Interviewer: The target is a bacterial CHRD domain-containing protein, with this sequence: MSIKSVLLAAAIAATATVPATAQYGGRMLSADLRGNAEVPGPGKLDASGSATVRINPGQNRLCYTLSSMRIPRATIAHIHSGRAGVAGPPVVTLRAPSNGRIAECVPVARTLARAMLTNPRAFYVNIHSEAFPTGAVRGQLRR

The starting minibinder is: SDEIRRLLRQIEDALYELRRGIRDARDGNDLDNARAVIAQAIHAIDWTVIMLGRAIRKERERRQ

This is the structural model for those sequences.
């Protein structure tokens, strides 16, 4: 079964049976991750990544997809509290995309979920690696 | 230093959140959310203590 076939099936399924509550089951944020955004930095300047984060405060649920390029031996990823140029504490632990991509759901505190949806640019995603323990790539959350 | 002071305040804030989460769990209120608050607070404390250790080393080196 090809990746193209799976994508086409997902698009068709979206038209028929989604209940109204499932439509409002989460809102999406994204981030473009770059090495030059890390603080203290720089991270890995030839690396990149992306994050998609869907947040459902009512269900205490955060579902994410991370992808990465040129980050060997990635160890862990996080969402941190901090505006651009600021290093702040981690608020959500994410699994590292050890083969370039990971998708998973984790629990999230409701107040944090609302804060990320209200002011996403106050939070950032990063990916750590053995060579870059303070972070290889980073990007602020946005709508 | 201002960095050490900021990191100590971050620990104090996380402790406040941890106590709130424990209180909610003990009272049986919103157990799934309380568990998430507790886990988040513990993680933030652990990270901030690591950062505090680094900040203290920097301060010692600067004073030498």
């Amino acid at each position: 079964m090809s990746i193209k076939s799976v994508l086409l099936a997902a698009a068709i399924a979206a038209t028929a049976t989604v209940p109204a509550t499932a439509q409002y089951g989460g809102r999406m944020l994204s981030a473009d991750l770059r090495g030059n955004a890390e603080v203290p930095g720089p991270g890995k300047l030839d690396a990149s990544g992306s994050a998609t984060v869907r947040i459902n405060p009512g269900q205490n649920r955060l579902c994410y997809t991370l992808s990465s390029m040129r980050i060997p031996r990635a160890t862990i990823a996080h969402i941190h509290s901090g505006r651009a140029g600021v290093a702040g504490p981690p608020v959500v632990t994410l699994r590292a995309p050890s083969n370039g991509r990971i998708a998973e759901c984790v629990p999230v505190a409701r107040t944090l979920a609302r804060a990320m949806l209200t002011n996403p640019r106050a939070f950032y995603v990063n990916i750590h690696s053995e060579a870059f323990p303070t972070g290889a790539v980073r990007g602020q959350l946005r709508r | 230093s201002d960095e050490i002071r900021r990191l100590l305040r971050q620990i104090e804030d996380a402790l406040y959140e941890l106590r709130r989460g424990i209180r909610d769990a003990r009272d049986g209120n919103d157990l799934d959310n309380a568990r998430a608050v507790i886990a988040q607070a513990i993680h933030a404390i652990d990270w901030t203590v690591i950062m505090l250790g680094r900040a203290i080393r920097k301060e010692r080196e600067r004073r030498q």

Designer: All structures and binding effects discussed here are predicted by computer, not measured in a laboratory.

Interviewer: The first mutant has aspartate in place of Asn33 and lysine in place of Ile50, both on the binder's second helix. Asn33 hydrogen-bonds to target Asn60 and the Arg110 backbone, while Ile50 has no steady contact.

Designer: Predicted binding is stronger, so this becomes the current lead. Asp33 loses the Asn60 bond but keeps its hold on Arg110, and binder Asp24 gains contact with target Thr111 and a salt bridge to Arg114. Negative charge probably suits this arginine-rich patch, though Lys50 could contribute without touching it.

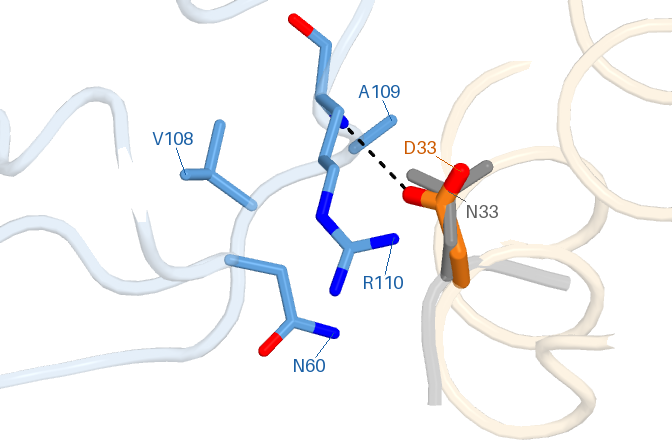
Aspartate in place of Asn33 near target Asn60 and Arg110, with the old side chain gray, the new one orange and target residues blue. Dashes in these pictures mark polar contacts in a single prediction; the discussion ignores those that don't recur across predictions.

Interviewer: Next come asparagine in place of Asp32, which has no regular partner, and alanine in place of Asp33, which bonds to target Arg110.

Designer: The mutant scores far below the current lead, and its position on the target is uncertain. Two negative charges disappear, and alanine's side chain cannot hydrogen-bond, which plausibly loosens the hold on Arg110.

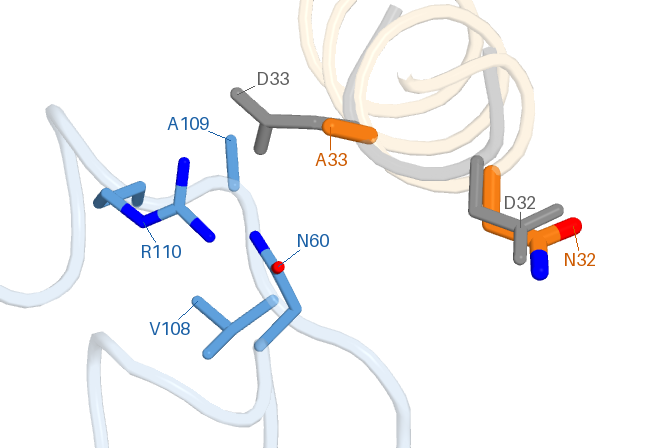
Alanine in place of Asp33 and asparagine in place of Asp32, with target Asn60 and Arg110.

Interviewer: What about asparagine in place of Asp30 and histidine in place of Gln40? Asp30, in the binder's loop, forms a salt bridge with target Arg110. Gln40, on the second helix, rests against target Val91 and Leu112.

Designer: Predicted binding is weaker, and the binder sits differently. His40 hydrogen-bonds to target Ser81 and touches Leu112, Ala115 and Phe123, but Asn30 has no steady partner. The new contacts apparently fail to make up for the lost salt bridge.

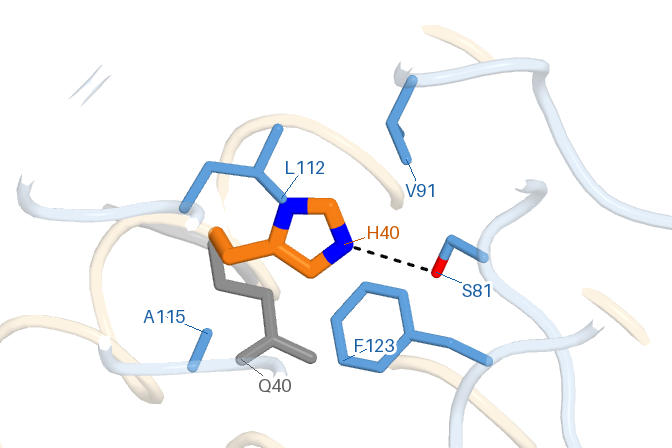
Histidine in place of Gln40, with the old binder overlaid on the new pose, near target Ser81, Leu112 and Phe123.

Interviewer: Suppose we put asparagine in place of Asp33, beside target Arg110, and phenylalanine in place of Ala36, which lies against target Ala109.

Designer: That underperforms in silico. Both new residues touch target Pro107 instead, while binder Asp24 loses Thr111 and Arg114, and binder Val37 loses Ala109. The large ring may prevent close approach, although the missing charge could also matter.

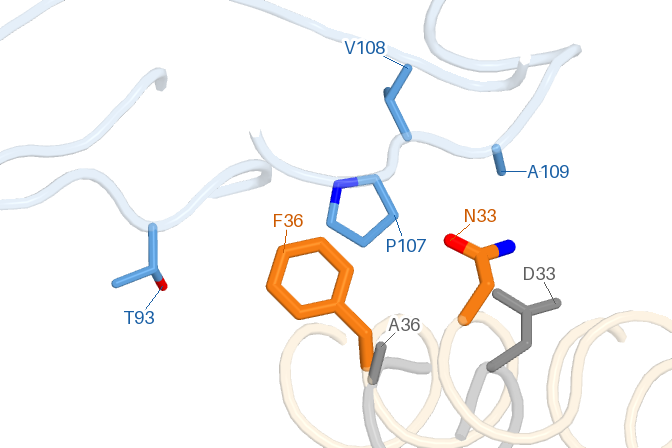
Asparagine in place of Asp33 and phenylalanine in place of Ala36, with the old binder overlaid on the new pose, near target Pro107 and Ala109.

Interviewer: And methionine in place of Asp24, on the first helix, with glycine in place of Asp30? These aspartates pair with target Arg114 and Arg110, respectively.

Designer: It is a much poorer predicted binder, with no reliable placement. Neither replacement can form a salt bridge, so both arginines presumably lose a partner.

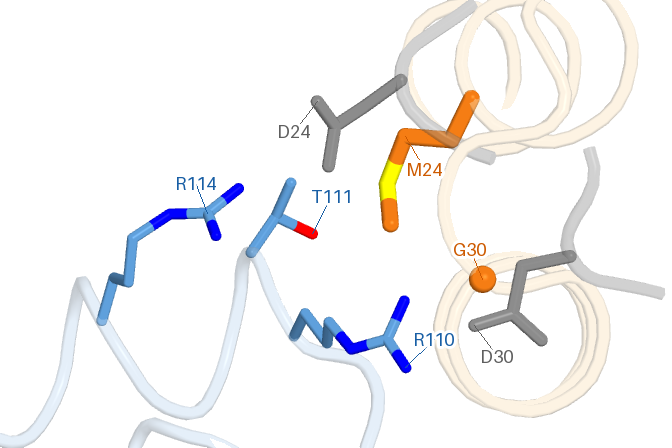
Methionine in place of Asp24 and glycine in place of Asp30, overlaid on the earlier pose, with target Arg110 and Arg114.

Interviewer: Now take tyrosine in place of Asp30, the partner of target Arg110, and histidine in place of Gln40, the neighbor of target Val91 and Leu112.

Designer: Predicted binding is far weaker, and no trustworthy arrangement emerges. The earlier His40 mutant differs only in having asparagine at position 30, so the bulky tyrosine seems harder to accommodate there.

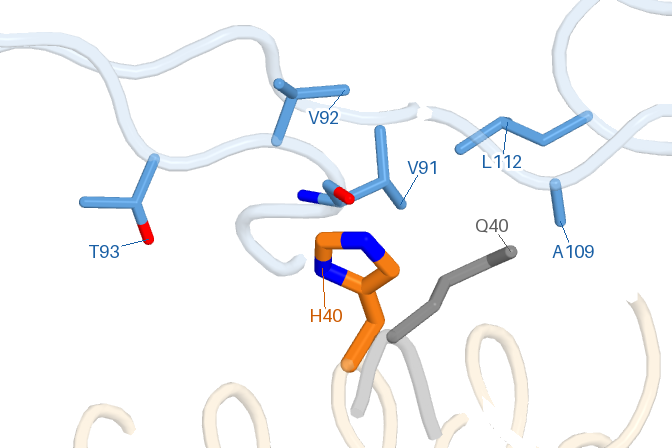
Histidine in place of Gln40, with target Val91 and Leu112.

Interviewer: What happens with glutamate in place of Asp24 and lysine in place of Ala39? Asp24 contacts target Thr111 and Arg114, whereas Ala39, on the second helix, has no lasting contact.

Designer: This scores above the current lead and replaces it. Glu24 keeps the same contacts, including the salt bridge, and Lys39 adds no steady one. Glutamate may reach Arg114 more comfortably and generally suits helices better than aspartate, but the contacts don't reveal which substitution helps.

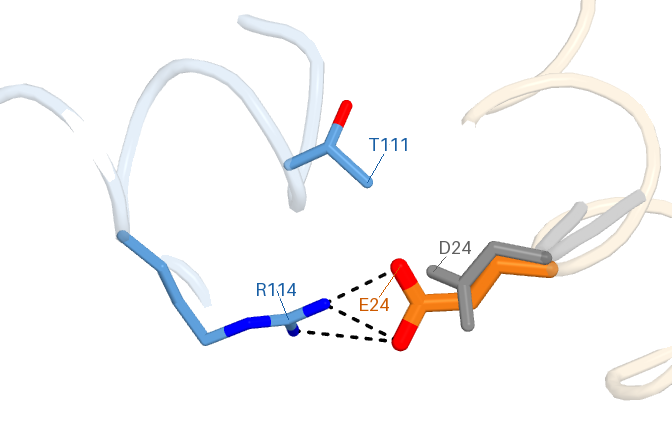
Glutamate in place of Asp24, with target Thr111 and Arg114.

Interviewer: Then we have aspartate in place of Glu24, which pairs with target Arg114, and lysine in place of Asp30, which pairs with target Arg110.

Designer: The pair is predicted to be strongly deleterious, leaving the binder's position unresolved. Lysine puts a positive charge where an acid faced arginine, so repulsion is a likely cause, possibly compounded by the shorter side chain at 24.

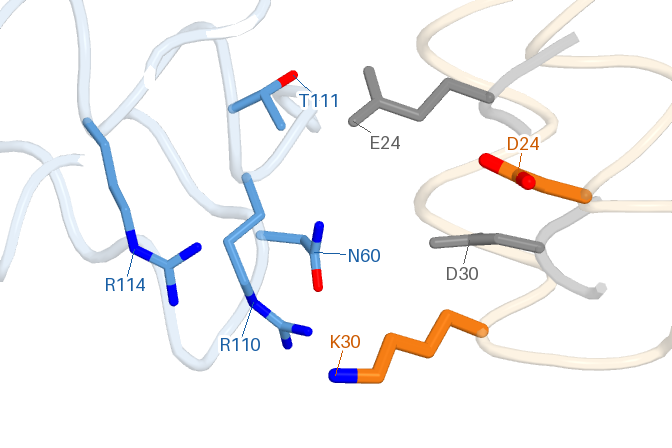
Lysine in place of Asp30 and aspartate in place of Glu24, with target Arg110 and Arg114.

Interviewer: How about valine in place of Asp30, again at the Arg110 salt bridge, and glutamate in place of Ala44, which touches target Pro89 from the second helix?

Designer: It underperforms badly in silico and has no dependable pose. Valine cannot pair with arginine, and glutamate may crowd a charge against the nonpolar proline. Either could be responsible.

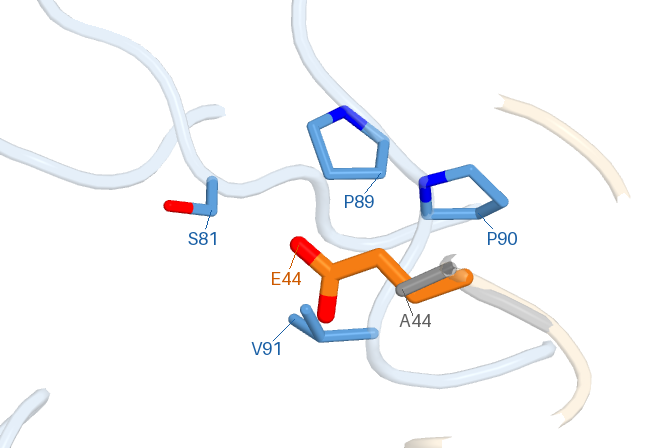
Glutamate in place of Ala44, overlaid on the earlier pose, near target Pro89 and Pro90.

Interviewer: Further along that helix, consider proline in place of His43 and serine in place of Thr48. His43 only grazes target Pro90 and Thr93, and Thr48 grazes Pro89.

Designer: This is a better predicted binder and becomes the current lead. Pro43 settles against target Pro90, while Ser48 has no steady contact. Binder Arg6 and Trp47 lose target Ala87, and binder Ala44 loses Pro89. Proline usually disrupts helices, but here its compact ring may fit the target's proline-rich loop. Serine's share is unknown.

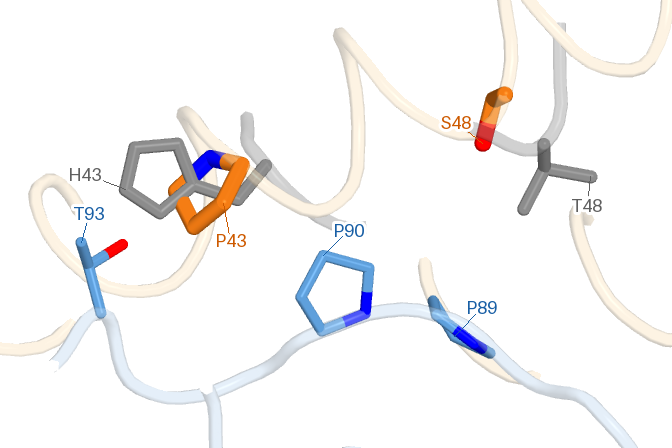
Proline in place of His43 and serine in place of Thr48, with target Pro89, Pro90 and Thr93.

Interviewer: On the first helix, what of arginine in place of Asp2 and glutamate in place of Tyr16? Neither original residue consistently touches the target.

Designer: Predicted binding is weaker. The replacements make no steady contacts either, yet binder Glu24 loses target Thr111 and Arg114. Binder Gln10 loses its hydrogen bond to the target's Ala87 backbone, though Trp47 regains contact with Ala87. Any effect appears indirect.

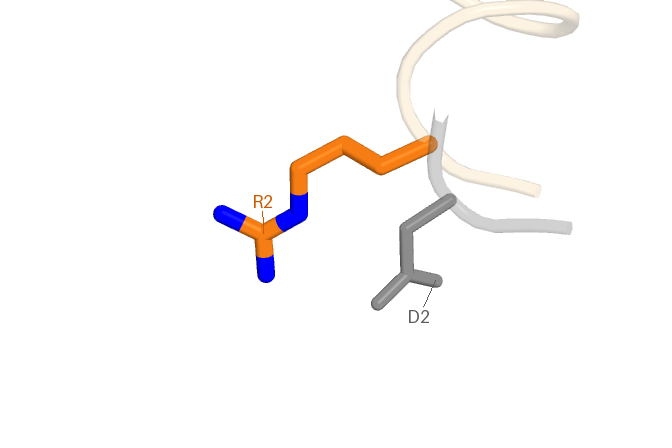
Arginine in place of Asp2, with no target residue close enough to draw.

Interviewer: Next is alanine in place of Gly21, which brushes target Thr111 from the first helix, and glutamate in place of Arg35, which has no regular partner on the target.

Designer: It scores below the current lead. Neither new residue holds a contact, and binder Gln10 and Glu24 again lose theirs, although Ala36 gains target Pro107 and Trp47 gains Ala87. The first helix may sit less well, but the cause is unclear.

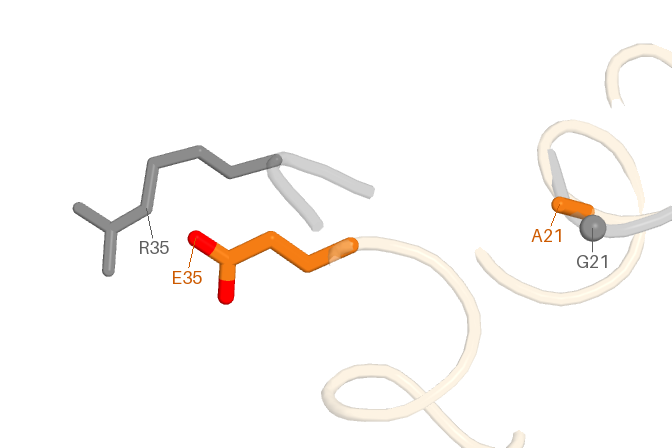
Alanine in place of Gly21 and glutamate in place of Arg35, with the old binder overlaid on the new pose and no target residue near enough to draw.

Interviewer: And glutamine in place of Ala25 with methionine in place of Asp33? Ala25 has no steady contact. In the current lead, Asp33 hydrogen-bonds to target Asn60 and the Arg110 backbone, and also forms a salt bridge with Arg110.

Designer: Predicted binding is much weaker, and the binder shifts. Met33 lies against target Asn60, Pro107 and Val108, while Gln25 only skims the surface. Binder Asp30 also loses its salt bridge, and Glu24 loses Thr111. Nonpolar contact seems a poor replacement for the polar network around Arg110.

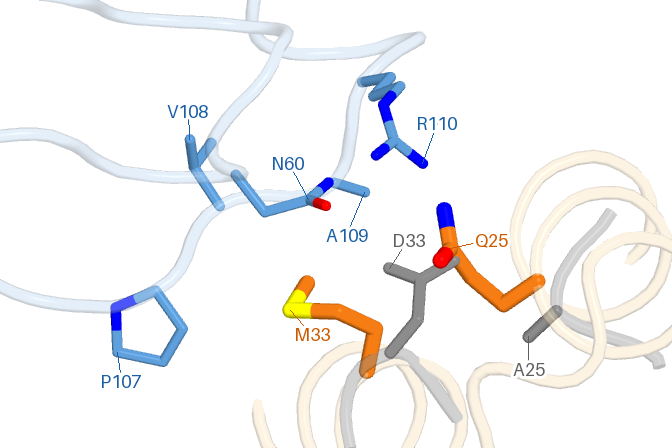
Methionine in place of Asp33 and glutamine in place of Ala25, with the old binder overlaid on the new pose, near target Asn60, Pro107 and Arg110.

Interviewer: What about aspartate in place of Glu24, which contacts target Thr111 and Arg114, and isoleucine in place of Arg54, which has no lasting contact?

Designer: The mutant falls far below the current lead in predicted binding. Asp24 loses the salt bridge and only brushes Thr111, and Ile54 stays off the target. Shorter reach may matter, but aspartate makes that bridge in an earlier lead, so length is unlikely to explain everything.

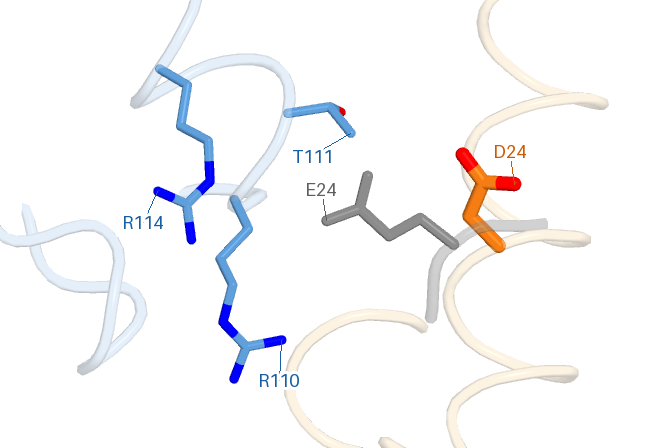
Aspartate in place of Glu24, with target Thr111 and Arg114.

Interviewer: Consider tyrosine in place of Ala36, which sits against target Val108 and Ala109, and asparagine in place of Lys39, which lightly touches target Pro107.

Designer: That is predicted to be severely deleterious, and the binder cannot be placed with confidence. As with phenylalanine, an aromatic ring at 36 probably needs more room than is available, though Asn39 may contribute.

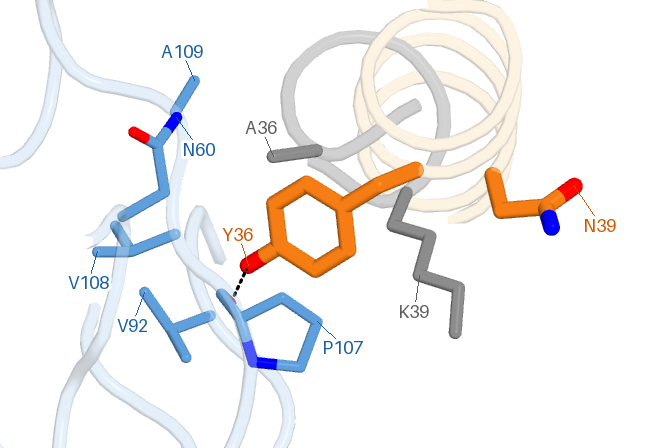
Tyrosine in place of Ala36 and asparagine in place of Lys39, with target Pro107, Val108 and Ala109.

Interviewer: Now leucine in place of Arg20, which grazes target Thr111, and asparagine in place of Asp33, the partner of target Asn60 and Arg110.

Designer: It is a poorer predicted binder. Leu20 grazes Thr111 just as arginine does, and Asn33 keeps both hydrogen bonds but lacks the salt bridge. That suggests the charge itself is useful, although the leucine's effect isn't separated out.

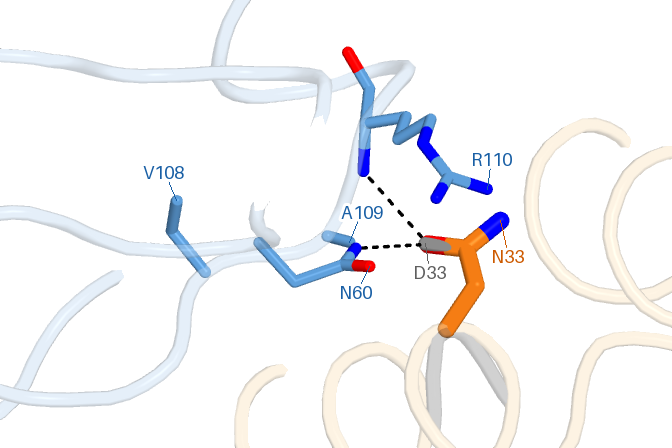
Asparagine in place of Asp33, with target Asn60 and Arg110.

Interviewer: How does glutamine in place of Glu24 fare alongside serine in place of Asp33? The original acids pair with target Arg114 and Arg110, respectively.

Designer: It underperforms by a wide margin in silico. The binder shifts, Gln24 moves against target Arg110, and Ser33 keeps only the Asn60 bond. Binder Ala36 also loses target Ala109. Neutral polar groups apparently cannot stand in for both charges.

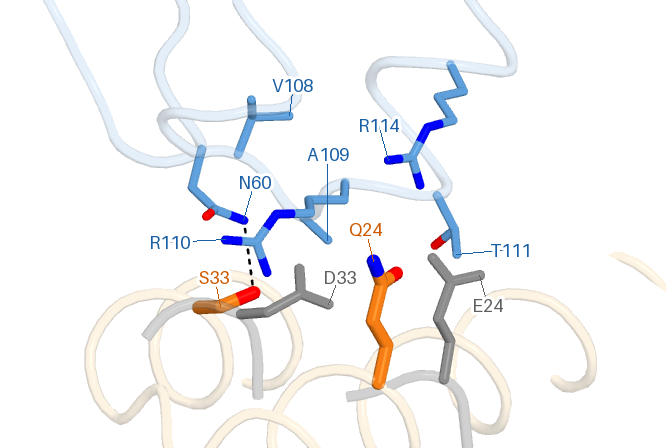
Serine in place of Asp33 and glutamine in place of Glu24, with target Asn60, Arg110 and Arg114.

Interviewer: And lysine in place of Ala14, which skims target Pro89 from the first helix, with valine in place of Ala36, beside target Val108 and Ala109?

Designer: Predicted binding is weaker. Lys14 rests on Pro89, Val36 adds Pro107, and binder Gln40 gains a hydrogen bond to the target's Ala109 backbone. However, Gln40 loses target Val91, and binder Pro43 loses Pro90. Even modest extra bulk may unsettle the second helix, though either substitution could do this.

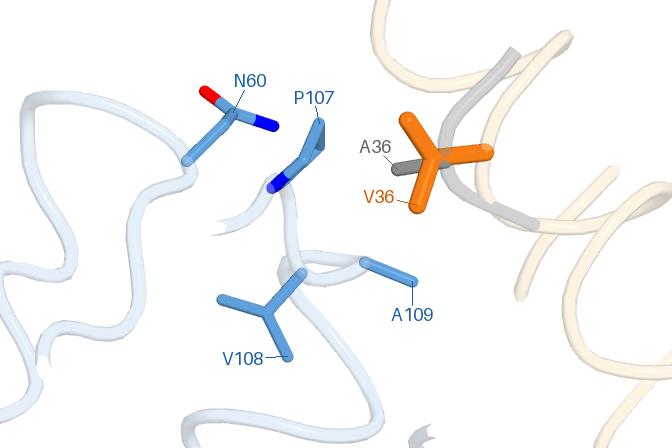
Valine in place of Ala36, with target Pro107, Val108 and Ala109.

Interviewer: Which design comes out best overall?

Designer: The one carrying Glu24, Asp33, Lys39, Pro43, Ser48 and Lys50. It scores far above the starting design, with a confidently predicted interface. Its sequence is: SDEIRRLLRQIEDALYELRRGIREARDGNDLDDARAVIKQAIPAIDWSVKMLGRAIRKERERRQ

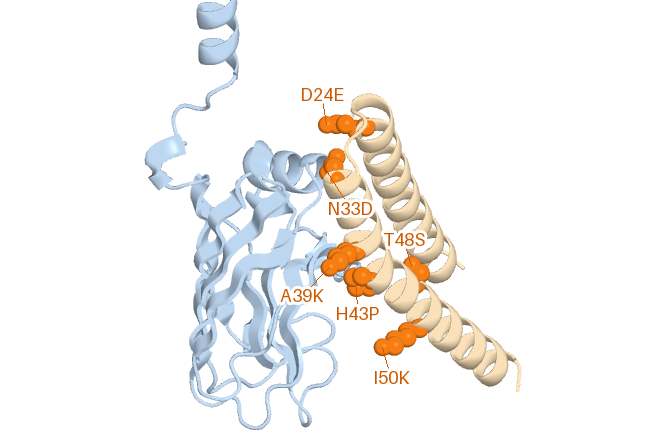
The whole final complex, with the target pale blue, the binder pale orange and side chains that differ from the start as orange spheres.

Interviewer: So what does this target want from a binder?

Designer: The predictions favor three acids facing its arginines: glutamate at 24 for target Arg114, and aspartates at 30 and 33 for Arg110, with Asp33 also bonding to Asn60. Beside them, they favor a small alanine at 36 against target Val108 and Ala109, with binder Val37 also on Ala109 and Gln40 against Val91 and Leu112. The target's loop from Ala87 to Pro90 takes nonpolar rings from binder Pro43 and Trp47, plus a hydrogen bond from Gln10.

Because the substitutions come in pairs, individual preferences remain inferences. Still, the predictions argue against neutralizing or reversing those acids, enlarging Ala36, or accepting extra contacts at the expense of the salt bridges.